Redesigning an antibody Fv against a DUF7718 protein

The target was a bacterial DUF7718 domain-containing protein.

Target sequence: MRTVEFRRLLDDENALRVRFGLESGQVVEFVVQLECIFENRWVAVIRYDTAHGFAHCDRLHPYEPTLKTRIETRNYNEALTVALNDLGTHWQDYRNRYERWLNQR

Starting Fv, numbered sequentially along each chain: VH: QVHLVQSGSELKKPGASVKVSCKASGYDLTFTKMKWVRQAPGQGLEWMGWIGFANGKPAYAQGFTGRFVFSLDTSVDTAFLEISSLKTEDTGIYYCATHQQIEIENPSGNLKVSEVWGRGTLVTVSS VL: QSVLTQPPSASGTPGQSVNISCSGSSSNIRKRAVYWYQQLPGTAPKLLIYRNSNRPSGVPDRFSGSKSDTSASLAISGLRSEDEADYYCATLDHSKNQRLFGGGTKLTVL

Structure prediction before any mutation:
């Protein structure tokens, strides 16, 4: 398995963390995580991964348990593409939602 | 490298409209945002807001929620600022800016921030 | 609306050090990251310091940023004639997705 891992800056205080494993050109595992600066530290806000043998999205919350949602795709290549596109497109909405939750208490 | 090329100077009368363009070139802008900053003559910098390239969704700073419209044409990687019902106090230089996309193959390394600015577009509004 | 206050001017001689202050409040500088911009005469602003004390690539280490409670400072050591510019502090208001700029400081190198 060949592993690719990197971070990509979305703006001054927001970034994606990406890791995926390849075998014969096929994605066999991945993590795509939105990380945002709150009070001068990086905080995970939302994550797509394959940690339990299927693709899922973890909605992270500062005070509530993680909500896990299954991602239905044909394969992990497609699931990885969905994850990158979702977080790359909507990261500001996800950051703002998490920030509103932080400020609720 | 990312380059931002802004449209040329504009001379307008009060009540007219103006549309300033900011063309980005150099690399993938899919997940970036275009920021807009105003500078009146002899004055400091004033944040106007931004528009995201991925979804075309604008965010306006307080004081810029009326006559100011951000838009995109993603087919040519160009952001626009339109100002309607121009007033003499709209006179100034209008800058676009974006951060440079940076990937770090070692995820334990620090992410460095870099910004790219256009040269500015002078808009003059006079009777 | 909060205000970031900078002295309108500062001066120094080549080789000296100068500090440019940015005074804010508990609603901005104390809880939000501080950014510094340099604007050379007739040019666009350039990001000089991000997130309190970090330098973008290409910014020399004689520029340094710091903050304490509700104030921030830009230090320029080994002052050079090309440092003559306007300097702006800024904070990012994360709840409103907007950036608040200070009024600017004109640095003269004598």
């Amino acid at each position: 398995m060949r592993t690719v891992e990197f971070r990509r800056l979305l703006d001054d205080e927001n970034a994606l963390r990406v890791r995926f494993g390849l075998e014969s050109g096929q994605v066999v595992e991945f993590v795509v995580q939105l990380e945002c600066i709150f009070e001068n530290r990086w905080v995970a806000v939302i994550r797509y991964d394959t940690a339990h043998g299927f693709a899922h999205c973890d909605r992270l919350h500062p005070y509530e348990p993680t909500l896990k949602t299954r991602i239905e795709t044909r394969n992990y290549n497609e699931a990885l593409t969905v994850a990158l596109n979702d977080l790359g497109t909507h990261w500001q909405d996800y950051r703002n939602r998490y920030e509103r939750w932080l400020n609720q208490r | 490298q990312v380059h931002l090329v802004q449209s040329g100077s504009e001379l307008k009368k009060p009540g007219a409209s103006v549309k300033v363009s900011c063309k980005a070139s150099g690399y993938d802008l899919t997940f970036t945002k275009m920021k807009w900053v105003r500078q009146a003559p002899g004055q400091g910098l004033e944040w106007m807001g931004w528009i995201g390239f991925a979804n075309g969704k604008p965010a306006y700073a307080q004081g810029f929620t009326g006559r100011f419209v951000f838009s995109l044409d993603t087919s040519v990687d160009t952001a626009f600022l339109e100002i309607s019902s121009l007033k003499t106090e709209d006179t100034g230089i209008y800058y676009c800016a974006t951060h440079q996309q940076i990937e770090i193959e070692n995820p334990s390394g620090n992410l460095k921030v870099s910004e790219v600015w256009g040269r500015g577009t002078l808009v003059t509004v006079s009777s | 609306q909060s205000v970031l206050t900078q002295p309108p001017s500062a001066s120094g001689t080549p080789g000296q050090s100068v500090n440019i202050s940015c005074s804010g409040s508990s609603s901005n500088i104390r809880k939000r990251a501080v950014y510094w911009y340099q604007q050379l005469p007739g040019t666009a602003p350039k990001l000089l310091i991000y997130r309190n004390s970090n330098r973008p690539s290409g910014v020399p280490d004689r520029f340094s940023g710091s903050k304490s409670d509700t104030s921030a400072s830009l230090a320029i050591s080994g002052l050079r004639s090309e440092d003559e510019a306007d300097y702006y502090c800024a904070t990012l208001d994360h709840s409103k997705n907007q950036r608040l700029f200070g009024g600017g400081t004109k640095l003269t190198v004598l």

All structures and binding effects described here were predicted by computation, not measured in the laboratory.

Trial 1. Judged against the starting design, H:p.Ala54Phe had a firmer predicted hold on the target. (H: and L: mark the binder's heavy and light chains; unprefixed residues are the target's.) In CDR-H2, H:Ala54 had touched only Thr89, whereas the phenyl ring lay along the helix over Asn85, Gly88 and Thr89. Glycine leaves a helix face open, which probably suited a broad, flat side chain. Nearby, H:Phe31 gained packing against Arg8, Leu10 and Leu16, although CDR-H3 lost hydrogen bonds to Arg8 and Leu9. This variant became the incumbent, the best design so far.

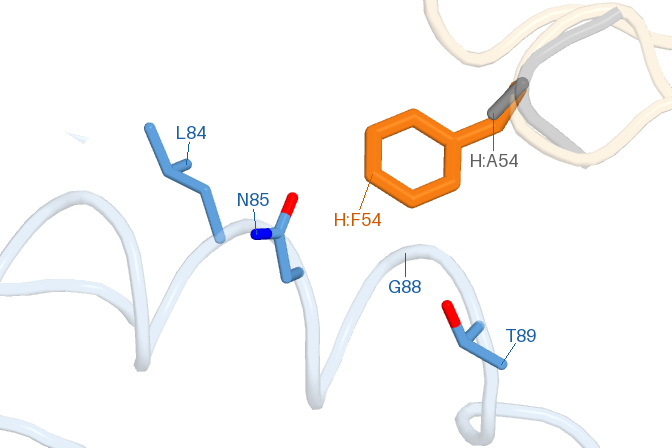
H:p.Ala54Phe beside Asn85, Gly88 and Thr89, with the old side chain gray, the new one orange and target residues blue. Throughout, dashed lines are the polar contacts of just the one model drawn; the discussion ignores those that don't recur across predictions.

Trial 2. Together, H:p.Leu111Asp and L:p.Arg51Tyr made for a far worse predicted binder. H:Leu111 in CDR-H3 had rested against Arg7, Leu9 and Trp42, a largely greasy patch where a carboxylate would be costly to bury. L:Arg51 in CDR-L2 had hydrogen-bonded to the Asp12 backbone and leaned on Glu13 and Ile37. The variant could not be placed reliably on the target, and either swap might have been responsible. Neither was kept.

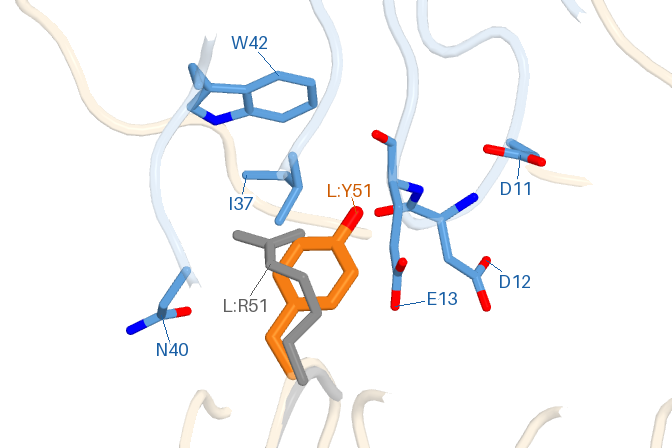
L:p.Arg51Tyr, overlaid on the earlier pose, near Asp12, Glu13 and Ile37.

Trial 3. For L:p.Arg51Tyr alone, the predicted binding verdict was strongly unfavorable. Again no dependable complex emerged, so this swap was enough to do the damage, leaving the effect of H:p.Leu111Asp unknown. Arginine had offered a positive charge and a flexible hydrogen-bond donor beside the acidic Asp12–Glu13 loop, which a rigid, neutral ring presumably could not replace. The incumbent stood.

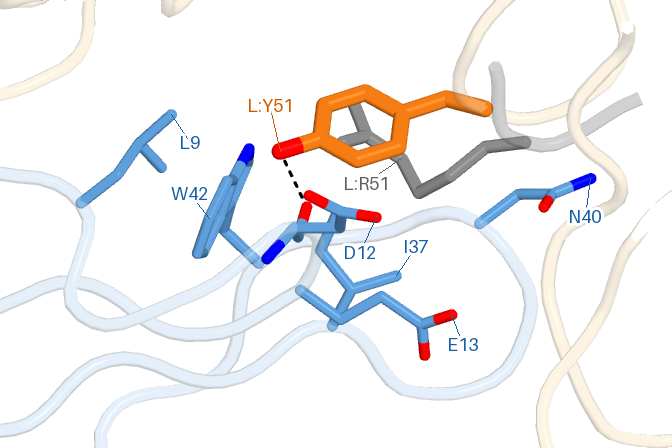
L:p.Arg51Tyr among Asp12, Glu13, Ile37 and Asn40.

Trial 4. Pairing H:p.Phe31Leu with H:p.Leu111Glu led to a large loss of predicted affinity. H:Phe31 in CDR-H1 had sat among Arg8, Leu10, Leu16 and Gly88, bridging the target's sheet and helix. Leucine shrank that side chain, while glutamate brought charge to the H:Leu111 patch. With no trustworthy pose, the two effects could not be separated, and both swaps were dropped.

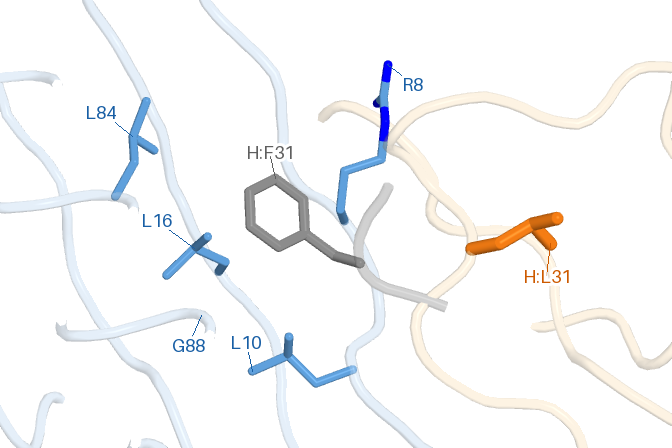
H:p.Phe31Leu, overlaid on the earlier pose, near Arg8, Leu10, Leu16 and Gly88.

Trial 5. Benchmarked against the incumbent, H:p.Phe31Leu by itself ranked far lower for predicted binding. The binding mode was again unresolved. Since leucine is also hydrophobic, the site apparently needed the ring's size and shape, perhaps to reach the target's leucines while lying against Arg8. H:Phe31 stayed.

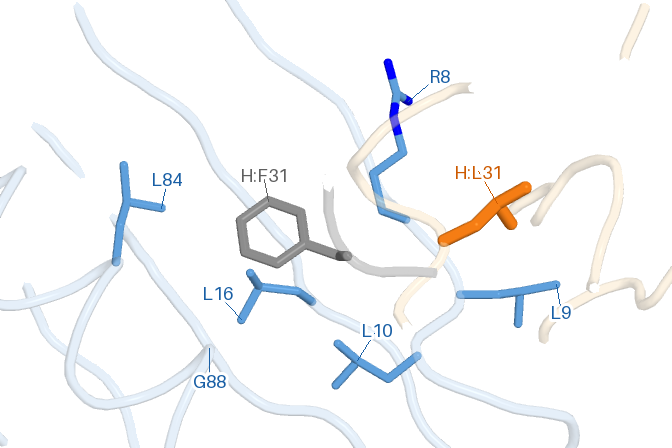
H:p.Phe31Leu alone, overlaid on the earlier pose, facing Arg8, Leu10, Leu16 and Gly88.

Trial 6. The binder bearing H:p.Ile104Thr was predicted to stick about as well as the incumbent. H:Ile104 in CDR-H3 had only grazed Arg7, and threonine made no persistent contact. Trading one beta-branched residue for a more polar one seemed to matter little at so lightly engaged a position. The swap was not adopted.

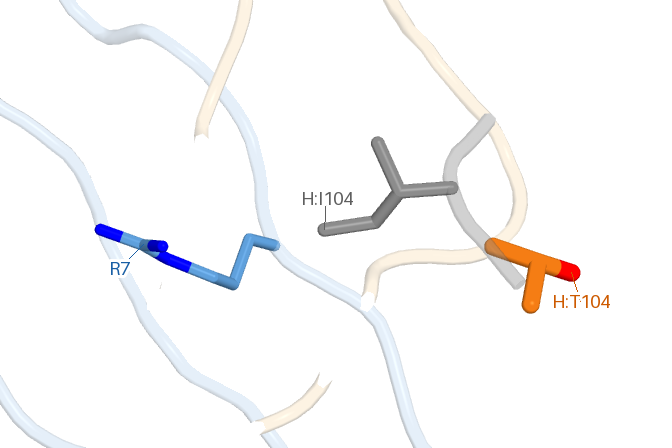
H:p.Ile104Thr near Arg7.

Trial 7. With H:p.Ile104Thr, H:p.Pro107Leu, L:p.Pro56Ser and L:p.His94Tyr combined, the predicted hold was firmer than the incumbent's. In CDR-L3, L:His94 had contacted Glu13, Gln92 and Arg95. Tyrosine gave up the hydrogen bond to Glu13 but made new ones to Asp11 and Asn14, plausibly because its longer ring carried a hydroxyl within reach. In CDR-H3, H:Leu107 added Phe6 to proline's Glu5 packing and kept the backbone bond to Arg17. H:Thr104 paired its backbone with that of Arg7, and H:His99 shifted from Asp12 toward Leu9 and Leu10. Position L:56 stayed clear of the target. The tyrosine and leucine looked the likeliest contributors, but neither was tested alone. All four swaps were carried forward.

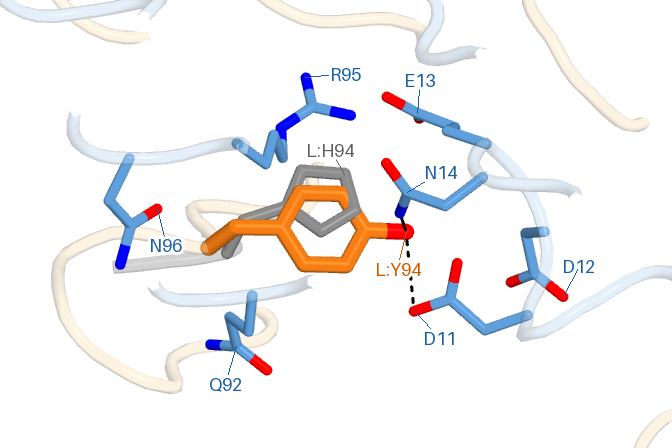
L:p.His94Tyr among Asp11, Glu13, Asn14, Gln92 and Arg95.

Trial 8. The CDR-H1 swaps H:p.Thr32Gln and H:p.Lys33Arg made for a better predicted binder. Threonine had merely brushed Leu10, while the longer glutamine hydrogen-bonded to Arg8. H:Lys33 had formed a salt bridge with Asp11; arginine instead lay against Trp91 and hydrogen-bonded to Gln92, as suits a flat guanidinium group. H:Lys35 took over the Asp11 salt bridge, so the pair may have added a grip on the helix without leaving that acid unpartnered. Both entered the incumbent, their separate contributions unknown.

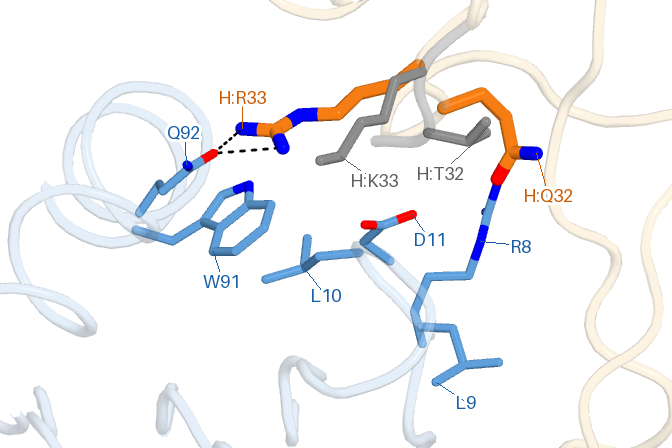
H:p.Thr32Gln and H:p.Lys33Arg with Arg8, Asp11, Trp91 and Gln92.

Trial 9. For H:p.Gln32Glu, H:p.Asn55Tyr, H:p.Gln101Asp and H:p.Gly109Trp together, the predicted verdict was strongly unfavorable. H:Gln32 had bonded to Arg8, and H:Asn55 had only skimmed Thr89. In CDR-H3, H:Gln101 had hydrogen-bonded to the Arg7 and Leu9 backbone, and the H:Gly109 backbone to Arg7. Aspartate is shorter than glutamine and lacks its side-chain donor, and tryptophan might have crowded the loop. Without a credible pose these remained guesses, and the whole set was discarded.

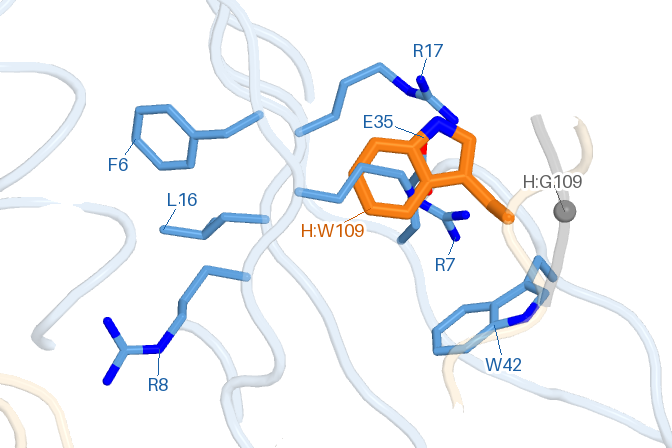
H:p.Gly109Trp, overlaid on the earlier pose, near Arg7, Arg17 and Trp42.

Trial 10. H:p.Glu115Gly gave a loss of predicted affinity. H:Glu115, near the base of CDR-H3, had sat close to the like-charged Asp12, and glycine made no lasting contact, so the local change did not explain the result. Glycine may have loosened the loop. Elsewhere, H:Asp28 lost its bonds to Arg8 and H:His99 its bond to Leu9, though H:Gln32 gained a bond to Leu9 and H:Arg33 a salt bridge with Asp11. The glutamate was retained.

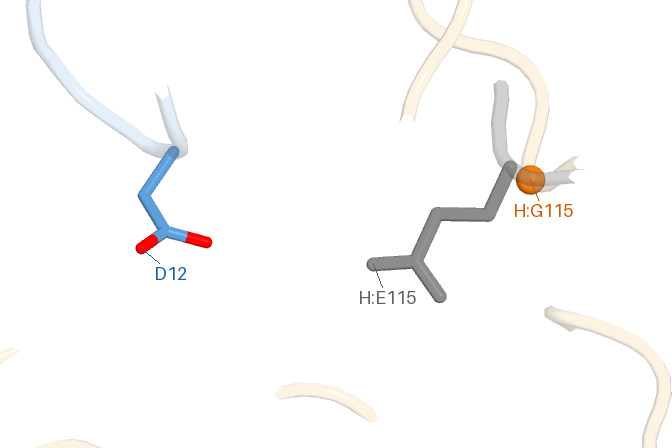
H:p.Glu115Gly near Asp12.

Trial 11. The CDR-H3 pair H:p.Ile102Val and H:p.Glu105Tyr ranked about level with the incumbent for predicted binding. Neither original residue had consistently touched the target. H:Val102 packed against Leu9 and paired with its backbone, and H:Tyr105 covered Glu5 and Phe6. However, H:Gln101 lost its bond to Arg7, H:Asp28 its backbone bond to Arg8, and H:His99 its packing against Asp11. The gains and losses apparently cancelled, and the incumbent remained.

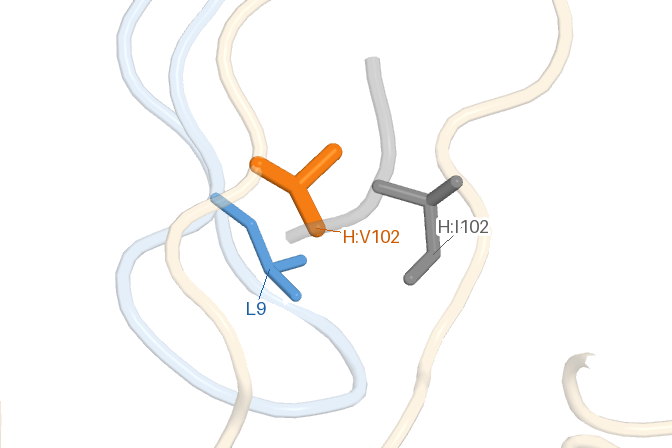
H:p.Ile102Val beside Leu9, with the old binder overlaid on the new pose.

Trial 12. The binder bearing H:p.Leu107Tyr and L:p.Tyr94Lys was predicted to stick far worse than the incumbent. H:Tyr107 kept Glu5 and the bond to Arg17, exchanging Phe6 for packing against Arg17 and Arg19. L:Tyr94 had tied Asp11, Glu13 and Asn14 to the helix at Trp91, Gln92, Arg95 and Asn96, whereas lysine only grazed Glu99 and Asn103. The H:Asp28–Arg8 and H:Lys35–Asp11 salt bridges also disappeared. Losing L:Tyr94 was the likelier cause, though the swaps were not separated. Both were rejected.

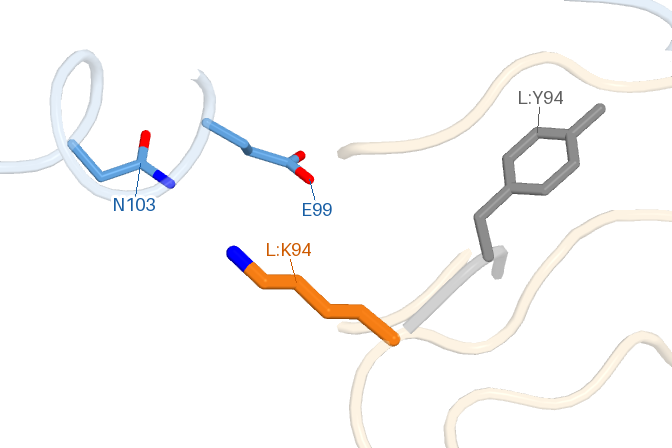
L:p.Tyr94Lys near Glu99 and Asn103, with the old binder overlaid on the new pose.

Trial 13. With H:p.Tyr27Gln and H:p.Asn106Gln, the predicted hold was neither appreciably firmer nor looser. Position H:27 in CDR-H1 lost a glancing contact with Arg8, and H:106 in CDR-H3 remained marginal to Arg7. Both seemed peripheral, and the loss of backbone-mediated bonds from H:Asp28 and H:Gln101 had no evident cost. Neither swap was taken up.

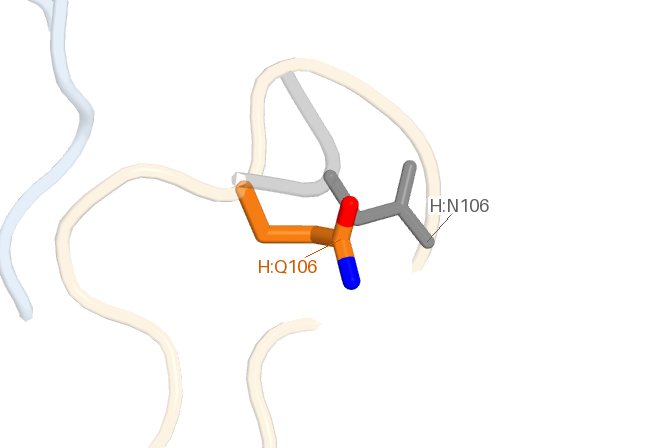
H:p.Asn106Gln, with no target residue close enough to be drawn.

Trial 14. Combining H:p.Gly109Asn, L:p.Arg51Phe, L:p.Tyr94Thr and L:p.Arg99Ala made for a far worse predicted binder. The pose shifted. H:Asn109 lost glycine's bond to Arg7 and only skirted Asn40, Arg41 and Trp42. L:Phe51 kept Ile37 and touched Asn40 but left Glu13. L:Thr94 retained just a faint contact with Gln92, and L:Ala99 in CDR-L3 could not form arginine's salt bridge with Asp12. No single swap could be blamed, but stripping the acidic loop of several partners was a plausible cause. The incumbent stood.

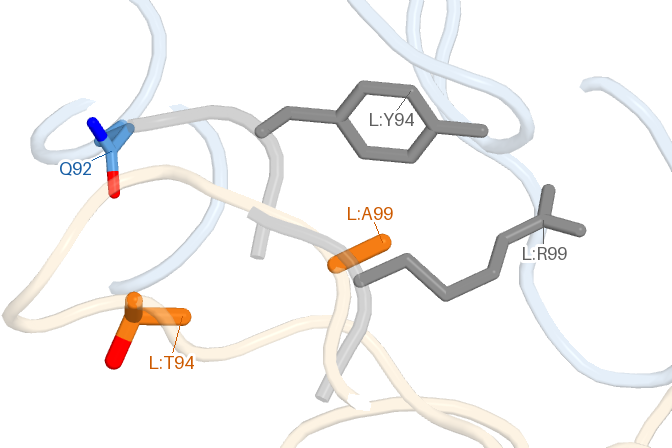
L:p.Tyr94Thr and L:p.Arg99Ala with Gln92, the old binder overlaid on the new pose.

The best design was that of trial 8, carrying H:p.Thr32Gln, H:p.Lys33Arg, H:p.Ala54Phe, H:p.Ile104Thr, H:p.Pro107Leu, L:p.Pro56Ser and L:p.His94Tyr. It was predicted to bind far better than the start, with a confidently modelled interface.

Final sequence: VH: QVHLVQSGSELKKPGASVKVSCKASGYDLTFQRMKWVRQAPGQGLEWMGWIGFFNGKPAYAQGFTGRFVFSLDTSVDTAFLEISSLKTEDTGIYYCATHQQIETENLSGNLKVSEVWGRGTLVTVSS VL: QSVLTQPPSASGTPGQSVNISCSGSSSNIRKRAVYWYQQLPGTAPKLLIYRNSNRSSGVPDRFSGSKSDTSASLAISGLRSEDEADYYCATLDYSKNQRLFGGGTKLTVL

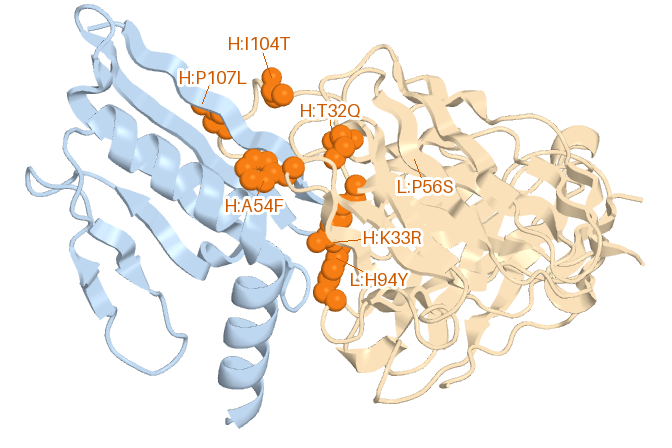
The whole final complex, with the target pale blue, the binder pale orange and side chains that differ from the start as orange spheres.

The predictions favored a binder that gripped the Glu5–Asp11 strand, the adjoining acidic loop and the helix together. The clearest preferences, each tested alone, were phenylalanine at H:31 between sheet and helix, phenylalanine at H:54 over Gly88, and arginine at L:51 beside Glu13. Combined swaps also pointed to tyrosine at L:94, linking loop and helix, with glutamine at H:32 for Arg8 and arginine at H:33 for Trp91 and Gln92.

In the best model, H:Lys35 and L:Arg99 met the negative charges of the Asp11–Asp12 pair, and H:Asp28 paired with Arg8. Along the strand, H:His99, H:Gln101 and H:Gly109 supplied hydrogen bonds, and H:Leu107 and H:Leu111 nonpolar packing, though none was tested singly. The predictions argued against shrinking H:Phe31, putting an aromatic at L:51 or glycine at H:115 and, less certainly, replacing L:Tyr94. The swaps tried at H:27, H:102 and H:104 to H:106 appeared tolerated, but brought no predicted gain in the trials confined to those positions.